Researcher: The target is the type 4 fimbrial biogenesis protein PilY2: MKKFLFIFVSVCGLWMAHASAQAQTFEATGAVQDINLAQSKIRIDDRTYLLPNSVTESLLVNAGPVIYQLQIGTVIAFSGTESGSIAKIESVAILLQPSPEEVQELLRERANEQN

The starting design is an 85-residue minibinder: MELIERLRREYREFRAAGVSREETRAAVYRLVERESPLPRRLVENLADALDRAGDNPRLQREADFALRGAARWLRRRARRRARRR

Structure prediction before any mutation:
């Protein structure tokens, strides 16, 4: 039966496509929307990232896990690798921390947009 | 030329000319403020990264990472302002 050999070739083609898949790097910037310290996760632009406690701030802030230095509204540059549905952050530079006035401005902006 | 790349170039030129860190930071801050109002803290953080990097290639890559992030954030901020019109 020659039909089975044709199916086998097709399956091998799919495997070659999967074998070429690998972790992709990313580099992005955004403001922190949410922080989950228990799970070592943060959310930026509606996407969840794993931020392990081993990651420290790159050049701009004191040593220690960077996740403890973040708050809602903190602007970071971040990079890492992704595979599947969760991306892992490997480098962070804190660009801006929000002041109380900036938090109030962000809340006013959201109120105006909802109007 | 992007404002962030101009910041990097001007900082390096002042430092290469022997201008002190404090004077270089003040000059770069005034240059940036004149062209576009950036948060002072952002300019200071980028200047710190450039100053720490000096001639160290690894630290230069880390400074470039922060500079790219700042440029991306500024472009995003400009788009947000345009949408609110």
């Amino acid at each position: 039966m020659k039909k089975f050999l044709f199916i086998f070739v097709s399956v091998c083609g799919l495997w070659m496509a999967h074998a070429s898949a690998q972790a992709q790097t990313f580099e992005a910037t955004g403001a922190v929307q949410d922080i989950n310290l228990a799970q070592s996760k943060i959310r930026i632009d509606d996407r969840t990232y794993l931020l392990p406690n081993s990651v420290t701030e790159s050049l701009l802030v004191n040593a220690g896990p960077v996740i403890y230095q973040l708050q809602i509204g903190t602007v970071i540059a971040f990079s890492g690798t992704e595979s599947g549905s969760i991306a892992k952050i490997e480098s962070v530079a804190i660009l801006l921390q929000p002041s109380p006035e900036e938090v109030q401005e962000l809340l006013r902006e959201r109120a105006n947009e909802q109007n | 030329m992007e404002l962030i790349e101009r910041l990097r170039r001007e900082y390096r030129e002042f430092r290469a000319a022997g201008v002190s860190r404090e004077e270089t930071r003040a000059a770069v801050y005034r240059l940036v403020e004149r062209e576009s109002p950036l948060p002072r803290r952002l300019v200071e953080n980028l200047a710190d990264a450039l100053d720490r990097a000096g001639d160290n290639p690894r630290l230069q890559r880390e400074a470039d990472f922060a500079l790219r992030g700042a440029a991306r954030w500024l472009r995003r901020r400009a788009r947000r302002r345009a949408r609110r019109r």

How does it sit?

Modeller: Every structure and binding effect here is computed; nothing is measured. The binder's helix 4 lies across the target's strands, with F65 on a patch around target A77 and A93, and arginines facing target E27 and D45. Helix 3 meets target L59, L60, L95 and L96. Each design modifies the best so far, the incumbent, and is compared with it.

Researcher: Binder R72 lies against target E27, A28 and T29, hydrogen-bonding to T29. Is R72W something I'd regret ordering?

Modeller: Probably; predicted binding gets far worse, and no reliable pose emerges. A rigid indole presumably cannot replace a flexible, charged donor on this polar stretch.

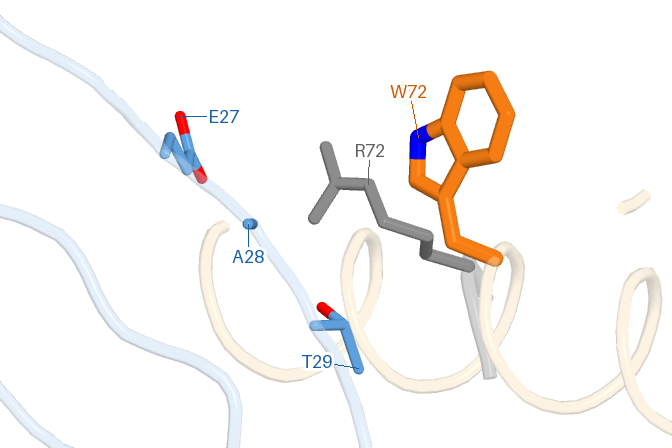
R72W beside target E27, A28 and T29, with the old side chain gray, the new one orange and target residues blue. In every panel, a dashed line is a polar contact in that particular model; the text counts only contacts that most of the models share.

Researcher: Binder R68 forms a salt bridge with target E27. Would R68M leave it binding any differently?

Modeller: Yes, far more weakly, by prediction. Methionine finds no lasting contact, while binder F65 loses target V92 and binder R72 loses target A28. The charge pair may steady its neighbours.

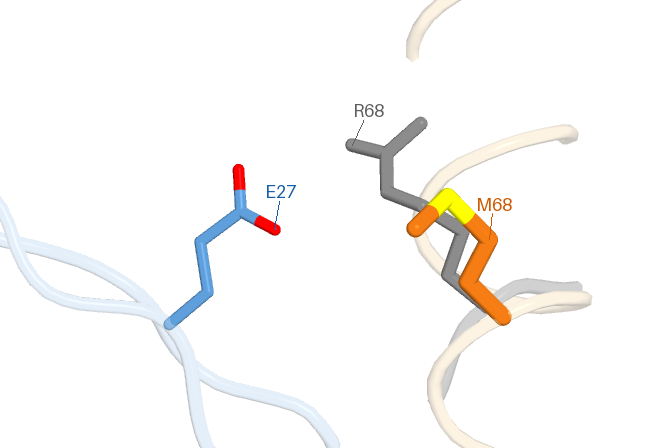
R68M beside target E27.

Researcher: Does R68Q, replacing that same bridge, retain less affinity than the incumbent?

Modeller: Yes, it is predicted to retain less. Glutamine only grazes target E27, and binder R72 again loses target A28. Polarity seems to soften the loss without replacing the charge.

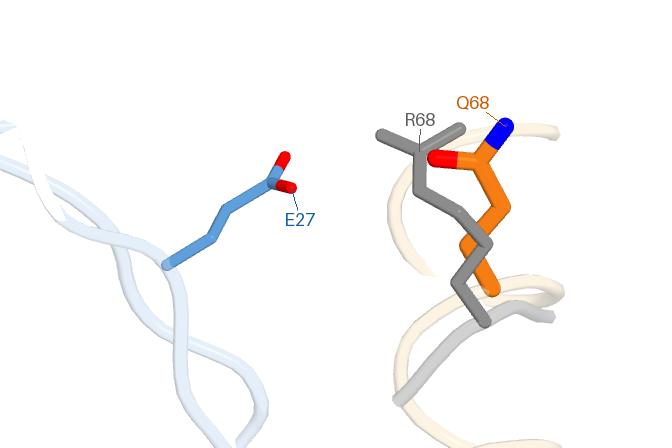
R68Q beside target E27.

Researcher: Binder A49 rests on target L59. Is A49L predicted to bind more strongly?

Modeller: No, it appears comparable, so the starting design stays. Leucine rests on the same residue. Binder R41 gains a hydrogen bond to target Q97's backbone, and binder W73 trades target L96 for G30. Extra hydrophobic bulk apparently adds little.

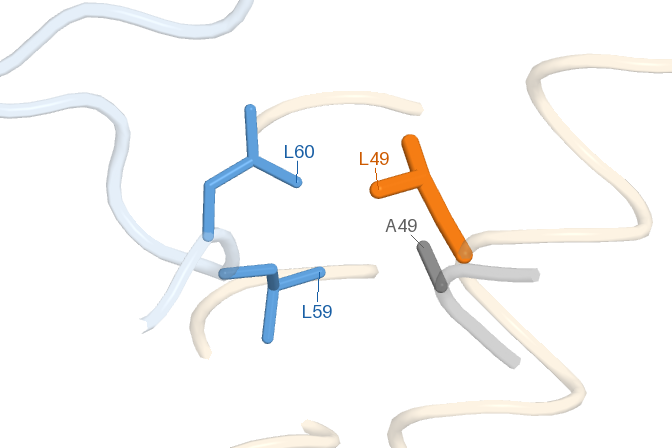
A49L with target L59 and L60.

Researcher: Binder F65 covers target E27, A77 to S79 and S91 to A93. Binder W73 touches target T29, V75 and L96, and binder R76 bonds to target D45 and T29's backbone. Would I regret ordering F65S, W73I and R76H together?

Modeller: Probably; computed binding gets far worse, with no dependable placement. Losing two aromatics and a salt bridge is a plausible cause, though their shares are unknown.

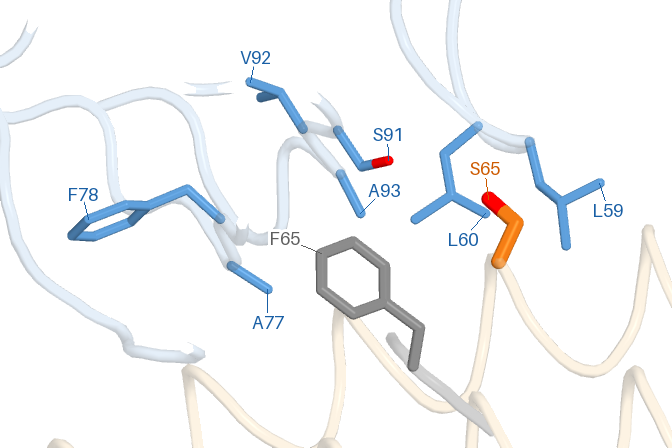
F65S laid onto the earlier pose, near target A77, F78, V92 and A93.

Researcher: Binder R52 hydrogen-bonds to the backbone of target L59, the residue binder A49 touches. Would A49L and R52L, with F65H on the strand patch, change binding?

Modeller: Yes, it is modelled as far weaker. Both leucines touch target L59, but histidine keeps only target E27, now with a hydrogen bond. Gains elsewhere, including binder R41 pairing with target E102, don't compensate. The uncovered patch is my suspect, although R52L could contribute.

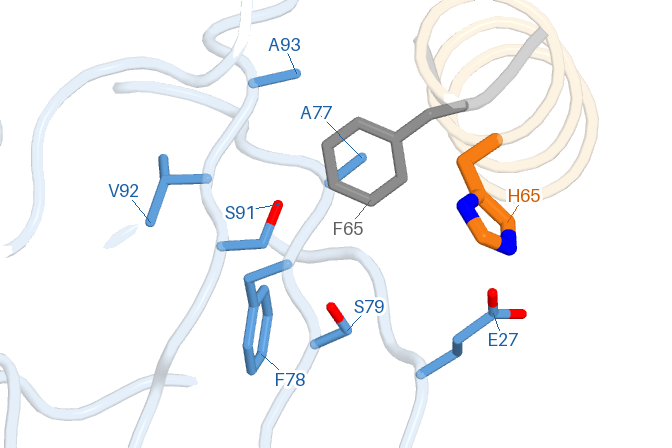
F65H with target E27, A77 to S79 and S91 to A93.

Researcher: R52K, F65N and R68L alter that backbone bond, the patch contact and the bridge to target E27. Does this design retain less affinity?

Modeller: Yes, far less is expected, and its position is uncertain. Removing both aromatic packing and a charge pair probably costs too much.

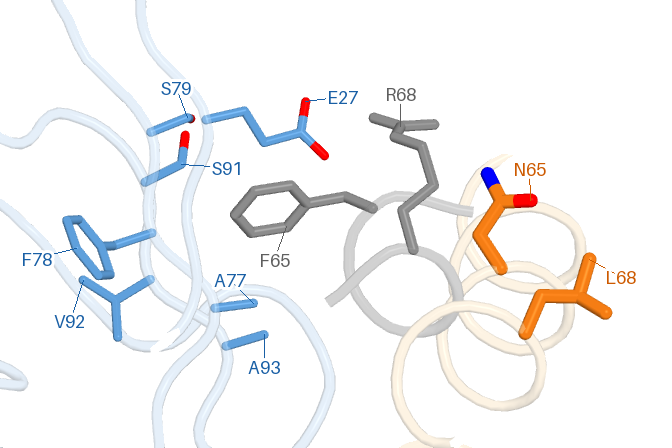
F65N and R68L laid onto the earlier pose, near target E27, F78 and V92.

Researcher: Is A49K, replacing the alanine against target L59, predicted to bind more strongly?

Modeller: Yes, it appears to, and it becomes the incumbent. Lysine keeps that contact, forms a salt bridge with target E57 and hydrogen-bonds to target I94's backbone. Binder N45, L59 and E62 also gain contacts. Since leucine made no difference here, the charged tip likely supplies the benefit.

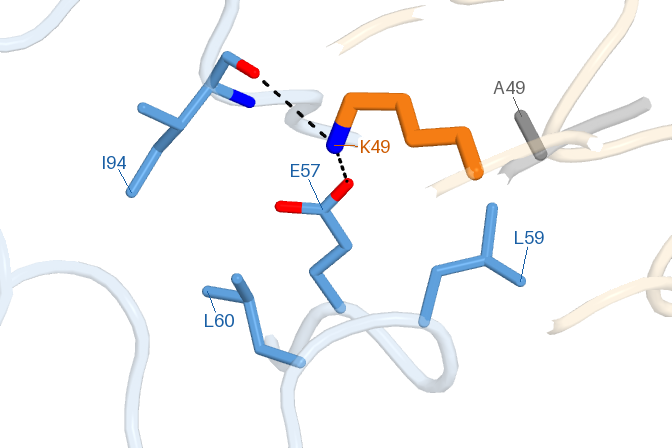
A49K with target E57, L59, L60 and I94.

Researcher: Binder R9, in helix 1, has no lasting target contact. Would I regret ordering R9F?

Modeller: Not really; predicted binding is about unchanged, and the incumbent stays. Phenylalanine is also off the interface. Binder E62 loses its bond to target S58's backbone, apparently at little cost.

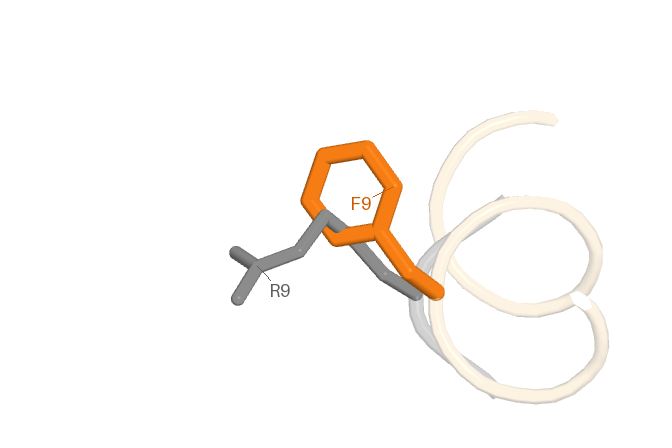
R9F, with no target residue close enough to draw.

Researcher: Binder M1 is off the interface, K49 holds target E57, L59 and I94, and binder A63 grazes target L59. Would M1P, K49A and A63V bind any differently?

Modeller: Yes, more weakly in the prediction. Proline stays uninvolved, and the alanine and valine only brush target L59. The contacts that came with lysine disappear, which probably explains the decline.

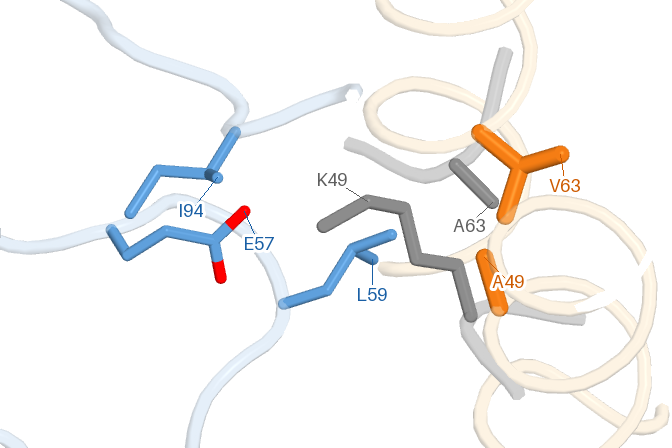
K49A and A63V with target E57, L59 and I94.

Researcher: Binder W73 now lies over target T29, G30 and V75. Does W73F retain less affinity?

Modeller: No, its computed affinity is about the same, and the incumbent keeps tryptophan. Phenylalanine settles against target V75 and L96, suggesting that a smaller aromatic suffices.

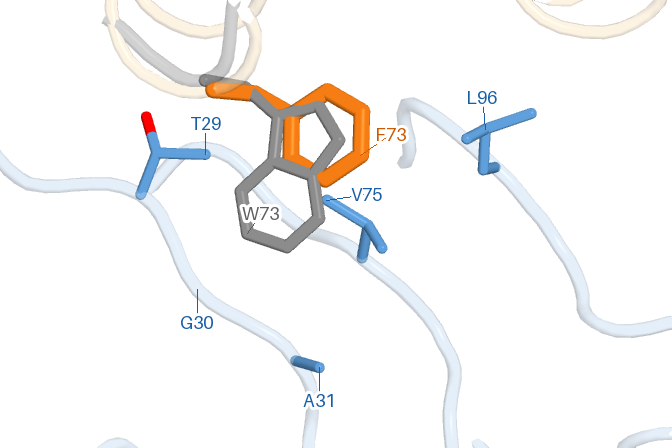
W73F with target T29, G30, V75 and L96.

Researcher: Binder N45 bonds to the backbone of target I94 and L95, binder R52 contacts target L59 and V61, and binder A53 skims target L59. Is N45L with R52W and A53I predicted to bind more strongly?

Modeller: No, it appears far weaker, and the pose shifts. Tryptophan still touches target L59 and V61, leucine hardly reaches target I94, and isoleucine has no stable partner. Binder positions 45, 49, 52 and 62 all lose hydrogen bonds to the target's backbone, which packing seemingly cannot replace.

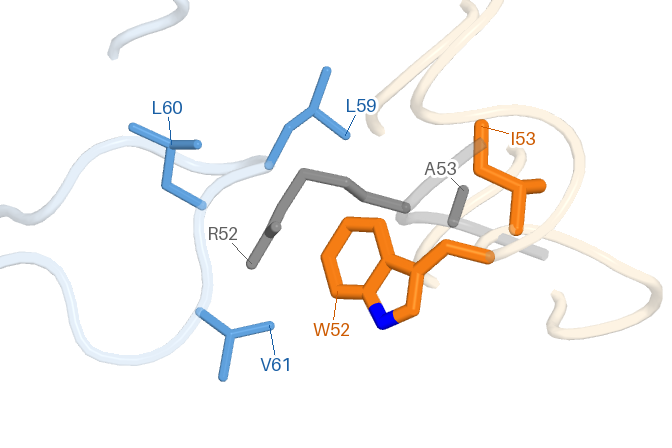
R52W and A53I with target L59, L60 and V61.

Researcher: Binder R68 and R72 pair with target E27, and binder G69's backbone bonds to target T29. Would I regret ordering R68N, G69Y and R72H?

Modeller: Probably; modelled binding gets far worse, without a trustworthy pose. Target E27 loses both arginine partners, and tyrosine may crowd the place where glycine lets the helix approach.

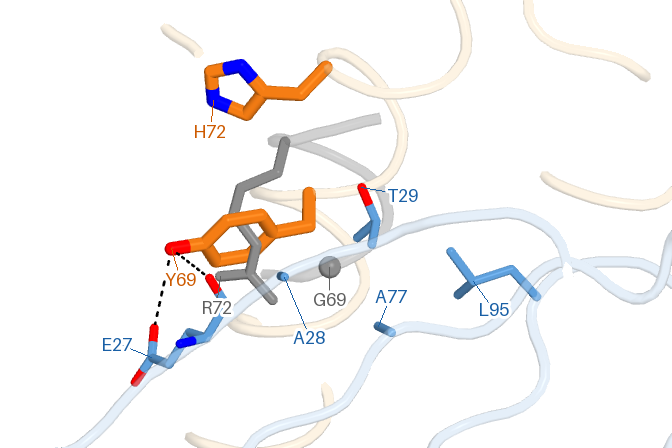
G69Y and R72H with target E27, T29, A77 and L95.

Researcher: Binder R41 engages target Q97 and E102. Would R41Y change binding when joined by N45I and G69I, at the hydrogen bonds to target I94, L95 and T29?

Modeller: Yes, it is expected to be far weaker, with no clear docking position. Isoleucine cannot make asparagine's side-chain bonds, tyrosine lacks arginine's charge, and position 69 gains bulk. Any of these could matter.

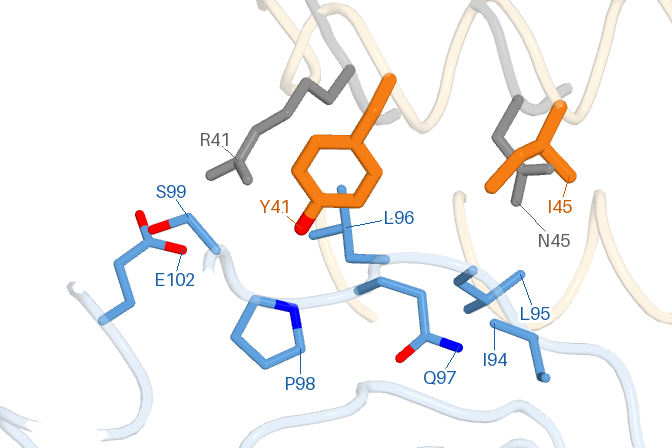
N45I and R41Y laid onto the earlier pose, near target I94, L95, Q97 and E102.

Researcher: A53Y, F65V and G69L replace residues facing target L59, the strand patch and target T29, respectively. Does that design retain less affinity?

Modeller: Yes, far less by prediction, and its placement is unresolved. Valine may be too small for the patch and leucine too large for glycine's space, but neither is isolated.

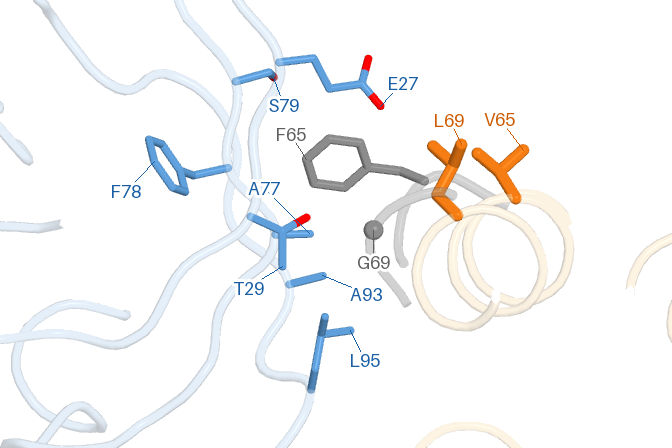
F65V and G69L laid onto the earlier pose, near target T29, A77, F78 and A93.

Researcher: Binder F14 and L38 have no persistent target contact, and binder A70 just reaches target L95. Is F14L with L38E and A70S predicted to bind more strongly?

Modeller: Yes, it appears to bind far more strongly and becomes the incumbent. Glutamate lies against target L96, leucine stays off the interface, and serine only brushes target L95. These contacts don't explain so large a gain, and no single substitution can take the credit.

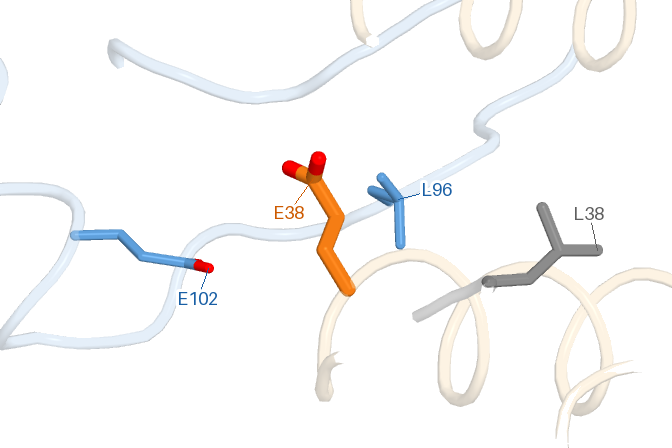
L38E near target L96 and E102, with the earlier binder laid onto the variant's pose.

Researcher: Binder N45 bonds to target L95's backbone, binder K49 holds target E57, L59 and I94, and binder A63 skims target L59. Would I regret ordering N45E, K49N and A63I?

Modeller: Probably; predicted binding gets far worse, with no convincing pose. Removing lysine and adding an acid nearby likely suits target E57 and the neighbouring backbone poorly.

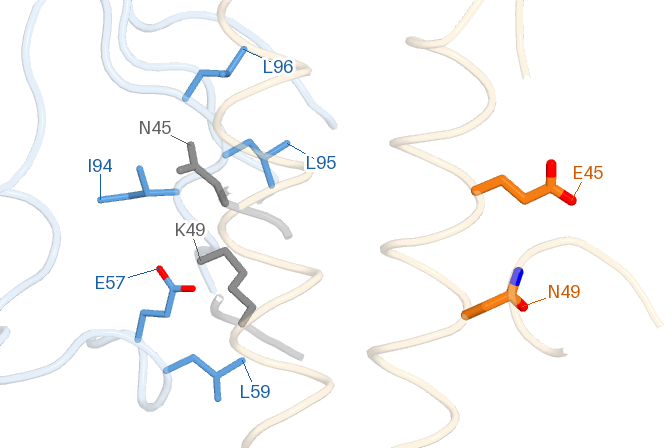
K49N and N45E laid onto the earlier pose, near target E57, L59, I94 and L95.

Researcher: Binder E38 touches target L96, while binder E10 and P39 have no regular target partner. Would E10L, E38L and P39D bind any differently?

Modeller: No, essentially no differently in the prediction, so the incumbent stays. Leucine at 38 also touches target L96, and the other two remain unengaged. Glutamate there seems dispensable, unless the adjacent aspartate stands in for its charge.

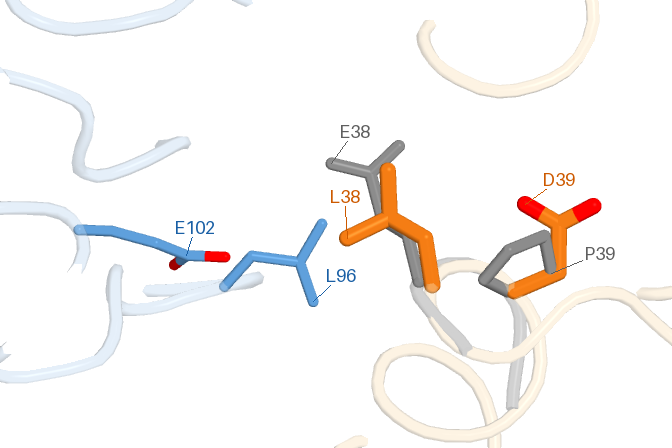
E38L and P39D with target L96 and E102.

Researcher: Which design is best overall?

Modeller: The one carrying F14L, L38E, A49K and A70S, which has a confidently modelled interface and far better predicted binding than the start: MELIERLRREYRELRAAGVSREETRAAVYRLVERESPEPRRLVENLADKLDRAGDNPRLQREADFALRGSARWLRRRARRRARRR

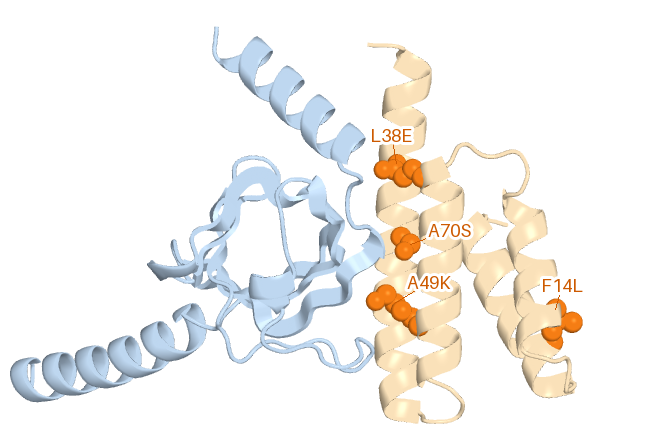
The final complex, with the target pale blue, the binder pale orange and side chains that differ from the start as orange spheres.

Researcher: What does this target want from a binder?

Modeller: On helix 4, the predictions favor arginines at 68 and 72 facing target E27, both supported by single substitutions. They also favor phenylalanine at 65 over the strands and glycine at 69, though that evidence comes from combined changes. Position 73 accepts tryptophan or phenylalanine, and R76 pairs with target D45.

On helix 3, they favor lysine at 49, lying along target L59 while reaching target E57 and I94. Binder R41, N45 and R52 add hydrogen bonds to the target's backbone. F14L, L38E and A70S are favored as a group, for unclear reasons.

They argue against neutralizing 68 or 72 and, less directly, against small or polar residues at 65, bulk at 69, and trading helix 3's hydrogen-bond donors for hydrophobic side chains.